Fitting a nanobody to the carrier domain of a fungal polyketide synthase

A small helical domain offers a binder little room, and this site mixes greasy side chains with charged groups and exposed backbone. The chemical problem is to cover the nonpolar parts without stranding polar atoms away from both water and a partner. The target was the carrier domain of highly reducing polyketide synthase 2 from Gibberella zeae, and the binder was a 122-residue nanobody. All structures and outcomes here were computed rather than measured, so every statement about binding rests on a predicted interface.

Target sequence: SDARERQQVVIRAIAAKLARAMSISPDDVEPSKPLSSYGVDSLMAVELRNWINKEFSSTVAVFDIIGSVSIAGVAEVVEARS

Starting nanobody: QVQLVESGGGLVQAGGSLRLSCAASGRGKSLPVAGWFRQAPGKERDIVAAIRILGEIGYYADSVKGRFTISRDNAKNTVYLQMNSLKPEDTAVYYCNAKLRKNKGLLGLYSWGQGTQVTVSS

Predicted starting complex, target first:
Amino acid sequence: SDARERQQVVIRAIAAKLARAMSISPDDVEPSKPLSSYGVDSLMAVELRNWINKEFSSTVAVFDIIGSVSIAGVAEVVEARS
Amino acid sequence: QVQLVESGGGLVQAGGSLRLSCAASGRGKSLPVAGWFRQAPGKERDIVAAIRILGEIGYYADSVKGRFTISRDNAKNTVYLQMNSLKPEDTAVYYCNAKLRKNKGLLGLYSWGQGTQVTVSS
Repeated sequence: SDARERQQVVIRAIAAKLARAMSISPDDVEPSKPLSSYGVDSLMAVELRNWINKEFSSTVAVFDIIGSVSIAGVAEVVEARS
Repeated sequence: QVQLVESGGGLVQAGGSLRLSCAASGRGKSLPVAGWFRQAPGKERDIVAAIRILGEIGYYADSVKGRFTISRDNAKNTVYLQMNSLKPEDTAVYYCNAKLRKNKGLLGLYSWGQGTQVTVSS
């Protein structure tokens, strides 16, 4: 569906942003793994929240990022709040 | 296991002050980044302030800038939130969060305290 297609775009964008921020290969980012496994802390989550909200015109909170179990989970919240 | 214990909450009149403490205990108690979050009734939990291990201020939410100050005492492994000029909208449960280090390339798990209630009456 259009919603699933948009979610996949969001997932890929967030994964790419994370790979750049953490200086890891995009191939090493799995959308189903917890963000904590990549070293995301509260300050990185603030930066990611700001980027996400600008990029997708969304209103996610920092807790949506550090409270989510995965990048895919964050993408669901972005979709729900954009 | 590392435990985070919040304290310092209570009932205070608008305009008053409170200081919250978040003490870490247990093995691996370095706190490279720590933050305070809050959750008001009917609202989502969100960040209030965060600080780096070297004590540099990393972030304040707009709603608390100029009124709240985050600080840390590395010798005591404790993070503080000084809350001045309190308003009824600051009423919430306040939670401490920290990312903990782990062995072998795995980054630390998030740890949360049980929360401390702050109630600001008009």

Residues are numbered sequentially along each chain, without an antibody numbering scheme. Mutations are always in the nanobody, and each design was built on, and compared with, the current lead. At first this was the starting nanobody, which could not be placed on the target with confidence.

The first design, V33->N in CDR1, ranked about the same as the start. It exchanged a small hydrophobic side chain for a polar amide, but neither version docked reliably, so there were no contacts to compare.

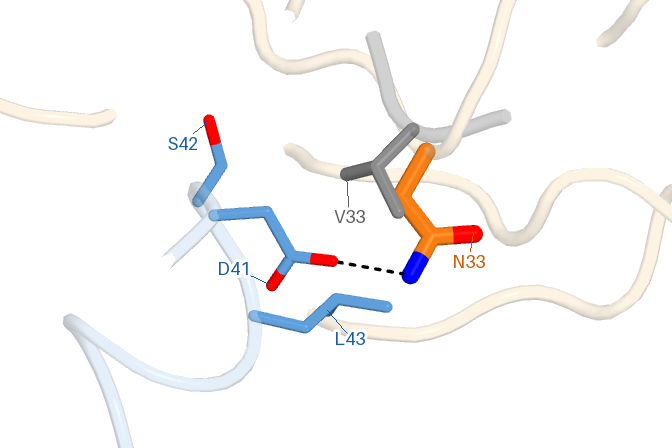
V33->N near target D41, S42 and L43, with the old side chain in gray, the new one in orange and target residues in blue. Here and below, any dashes link polar atoms that lie close in one sampled model; the description keeps to bonds found in a majority of the models.

Y59->W in CDR2 ranked worse. Tryptophan keeps an aromatic surface while adding bulk and giving up the tyrosine hydroxyl. The placement remained uncertain, leaving it unclear which difference mattered.

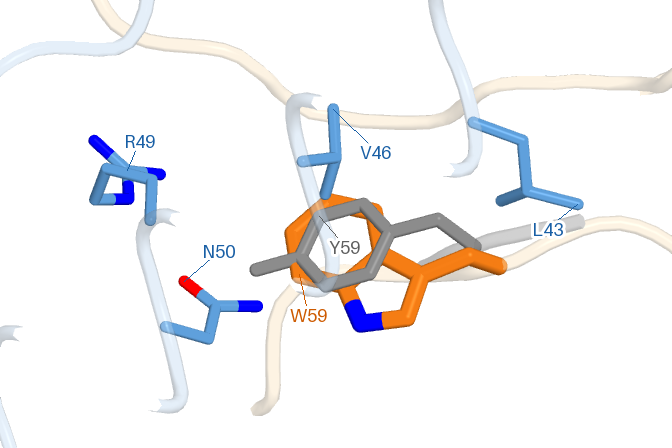
Y59->W near target L43, V46, R49 and N50, with the old binder laid onto the new pose.

Combining R52->G with Y59->W, both in CDR2, was also expected to hurt. Removing the long, charged arginine did not rescue the tryptophan variant, and the model still offered no trustworthy interface.

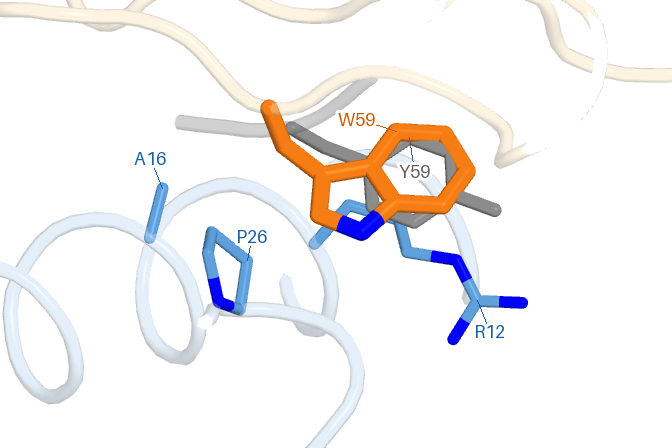
Y59->W near target R12, A16 and P26, with the old binder laid onto the new pose.

With R52->P in CDR2 and L107->F in CDR3, the design ranked below the start. Proline restricts the backbone and phenylalanine adds a broad hydrophobic ring, but without a settled pose the loss could not be traced to either.

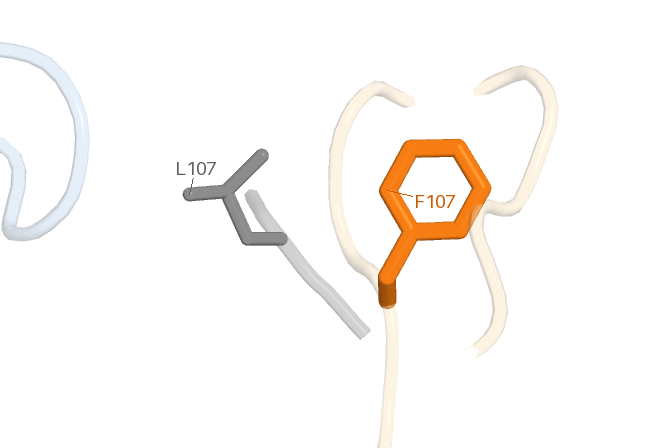
L107->F, with the old binder laid onto the new pose and no target residue close enough to draw.

Y110->H in CDR3 left the ranking essentially unchanged. The model did now show definite contacts: H110 made a hydrogen bond to the backbone of target V40 and lay against target D41. A small polar ring suits such an exposed loop, but these contacts brought no clear advantage, and the mutation was not kept.

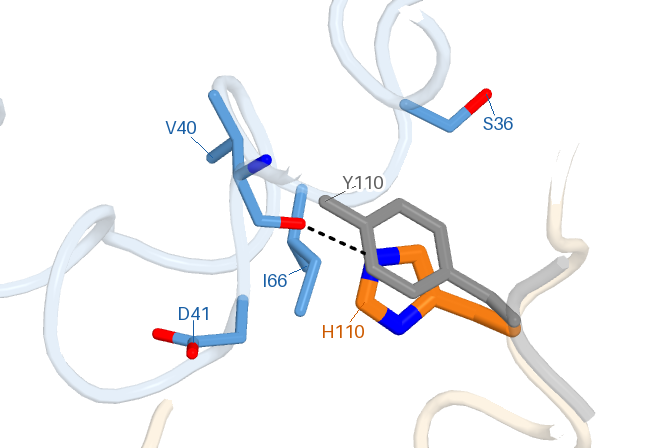
Y110->H beside target S36, V40, D41 and I66.

The design carrying Y59->G in CDR2 and G108->L in CDR3 was expected to be a weaker binder. One loop lost an aromatic side chain while the other gained a bulky one in place of a flexible glycine. Docking stayed ambiguous and gave no explanation.

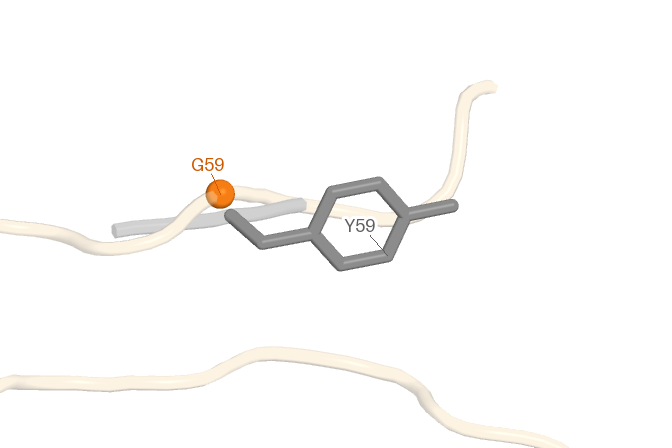
Y59->G, with the old binder laid onto the new pose and no target residue within drawing range.

V33->P in CDR1 ranked worse. Since asparagine had been tolerated here, proline's constraint on the backbone may have been the trouble, though there was no dependable complex in which to check this.

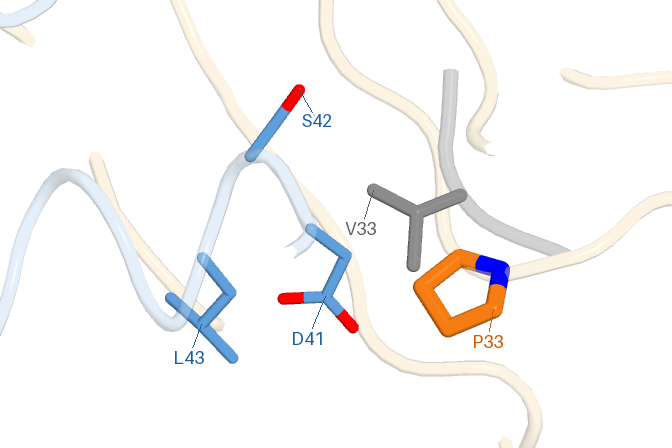
V33->P near target D41, S42 and L43.

Y59->N together with Y110->F was expected to hurt. The CDR2 position lost its ring and the CDR3 position lost only its hydroxyl. The nanobody again found no convincing placement, and the two effects could not be separated.

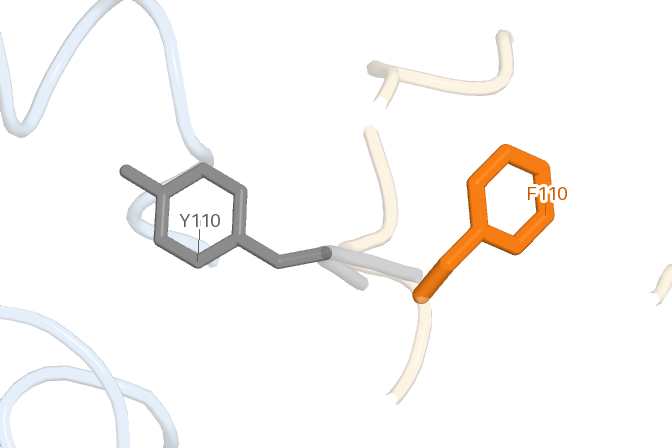
Y110->F, with the old binder laid onto the new pose and no target residue near enough to show.

G58->I in CDR2 also ranked lower. A branched isoleucine cannot readily adopt all the backbone angles open to glycine, which might disturb the loop, but no reliable contacts supported that reading.

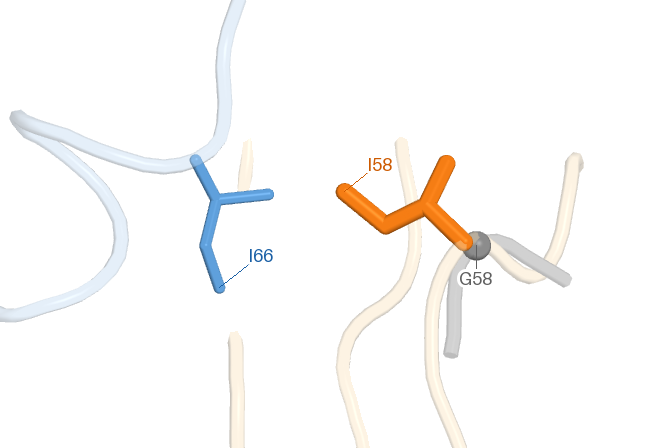
G58->I near target I66, with the old binder laid onto the new pose.

Pairing V33->L in CDR1 with G58->F in CDR2 gave a design that ranked worse. Both mutations added hydrophobic bulk, yet the pose remained unresolved. The starting sequence was still the current lead.

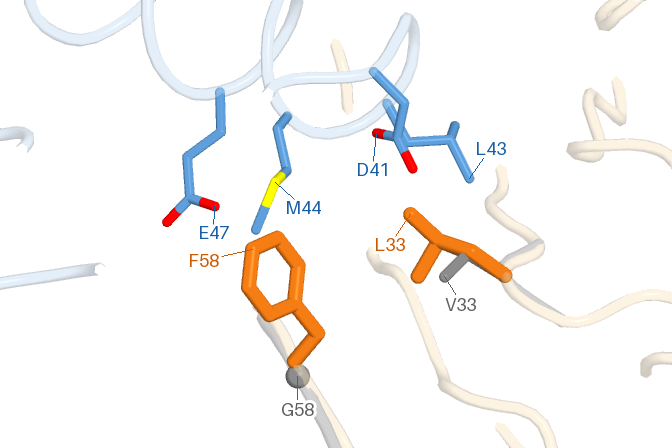
V33->L and G58->F near target D41, L43, M44 and E47, with the old binder laid onto the new pose.

With A34->T in CDR1 and G108->P in CDR3, the modelled interface improved. The nanobody now docked with confidence, although neither new residue touched the target consistently. The effect was presumably indirect: proline may have stiffened CDR3, or threonine may have adjusted the packing beneath the loops. Neither was tested alone, and both were carried forward in the current lead.

This pose showed what some of the earlier positions could do. Nanobody Y59 rested on target V46 and made a hydrogen bond to target R49, while nanobody Y110 lay against target S36 and V40 and made a hydrogen bond to the V40 backbone.

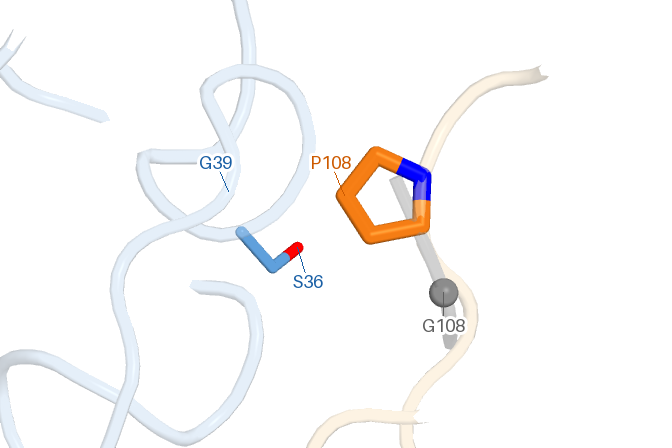
G108->P near target S36 and G39.

A50->H with Y59->F, both in CDR2, ranked far worse. In the current lead, nanobody A50 sat against target L43 and Y59 engaged target V46 and R49; in the variant, the pose was no longer reliable. Histidine may have crowded the leucine, and phenylalanine lacks the hydroxyl that a tyrosine can offer to an arginine. Either change could have been responsible.

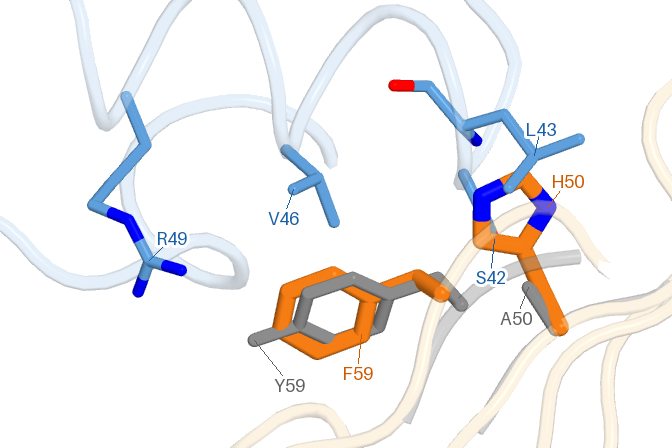
Y59->F and A50->H near target S42, L43, V46 and R49, with the variant laid onto the earlier design's pose.

A50->I on its own was expected to be a much weaker binder. The close contact between the alanine and target L43 gave way to an uncertain placement. Isoleucine is chemically a good partner for leucine, so size was the likely problem. The alanine's methyl group seems to leave just enough room for L43, which would also fit the result for the design containing histidine.

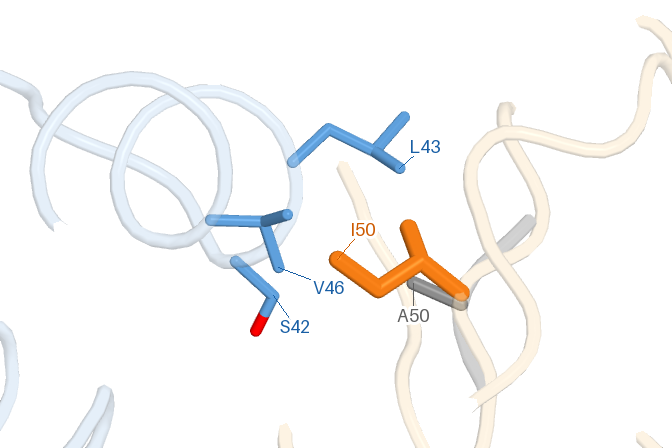
A50->I near target S42, L43 and V46, with the variant laid onto the earlier design's pose.

The CDR3 pair L107->G and Y110->M ranked better. L107 had only grazed target S37, and the glycine made no persistent contact, so little was given up there. At position 110, the tyrosine's contacts with target S36 and V40, including the backbone hydrogen bond, were replaced by methionine packing against target D41 and I66. A flexible, nonpolar side chain may reach the isoleucine more easily than a rigid ring, and the glycine may have let the loop relax. The credit could not be divided, and both mutations joined the current lead.

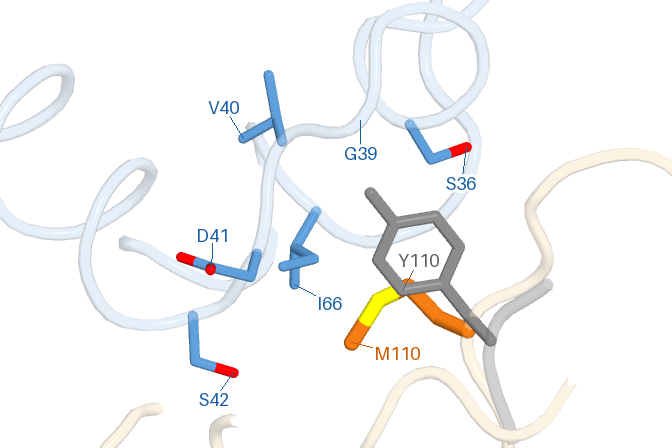
Y110->M among target S36, G39, V40, D41, S42 and I66.

When Y59->R was introduced in CDR2, the modelled interface deteriorated sharply. The tyrosine had packed against target V46 and made a hydrogen bond to R49, whereas the arginine variant had no dependable pose. It probably lost the ring's fit against the valine while bringing a positive charge toward R49. Every design that replaced Y59 had ranked lower, consistent with a need for this ring and hydroxyl, although only tryptophan and arginine were tested alone.

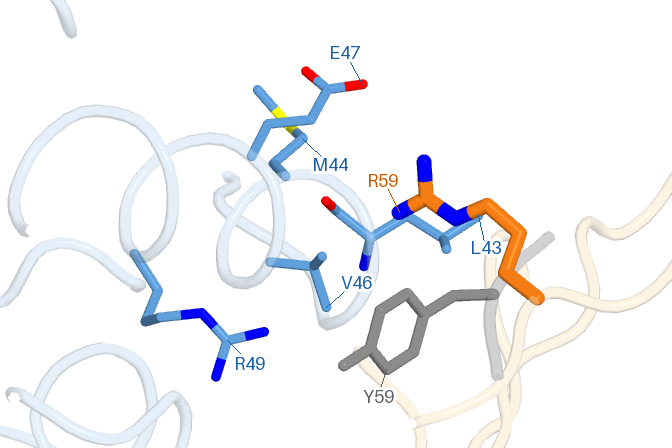
Y59->R near target L43, M44, V46, E47 and R49, with the variant laid onto the earlier design's pose.

K99->L in CDR3 ranked far better. The lysine had made a hydrogen bond to the backbone of target G39, and the leucine instead packed against target S36, G39 and D41. Elsewhere, nanobody M110 gained a contact with target S36, and nanobody I47 lost its contact with target V46. Although the acidic D41 might seem to invite a lysine, no salt bridge had been seen between them. Leucine probably covered this stretch more snugly and avoided the cost of partly burying a charge. The mutation was kept.

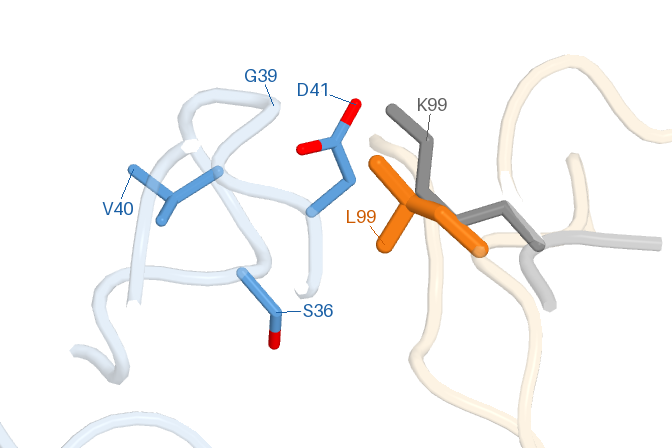
K99->L against target S36, G39, V40 and D41.

That design was the best overall. It carried A34->T, K99->L, L107->G, G108->P and Y110->M, ranked far above the start, and had a confidently predicted interface.

Final nanobody: QVQLVESGGGLVQAGGSLRLSCAASGRGKSLPVTGWFRQAPGKERDIVAAIRILGEIGYYADSVKGRFTISRDNAKNTVYLQMNSLKPEDTAVYYCNALLRKNKGLGPLMSWGQGTQVTVSS

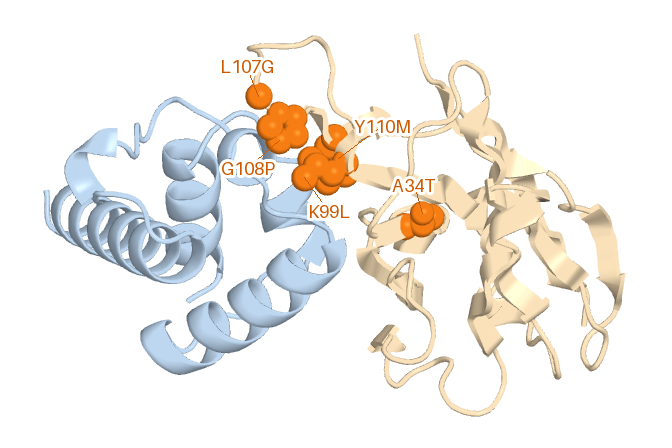
The whole final complex, with the target in pale blue, the nanobody in pale orange and the side chains that differ from the start as orange spheres.

The predictions favor a binder that uses its framework as well as its loops. Nanobody F37, R45, I47 and W112 together covered the target's hydrophobic V62, F63 and I66, and nanobody D46 made a hydrogen bond to the V62 backbone. At the edge, nanobody E44 formed a salt bridge with target R81 but also lay near the like-charged D64. These framework positions were never varied, so their value is inferred from the model alone.

Around target L43, the predictions favor close packing from nanobody V33, A50 and R52, with position 50 kept small. Target V46 and R49 appear best served by tyrosine at nanobody position 59, which supplies both a ring and a hydrogen bond. Along target S36 to D41, they favor leucine at position 99, with methionine at 110 alongside it and N97 making a hydrogen bond to target S42. T34, G107 and P108 may help by shaping the loops, though each arrived with a second mutation. The things to avoid are extra bulk at 50, replacing the tyrosine at 59, and assuming that a hydrogen bond is always worth keeping: at position 99, the predictions strongly preferred leucine's packing to lysine's polar contact.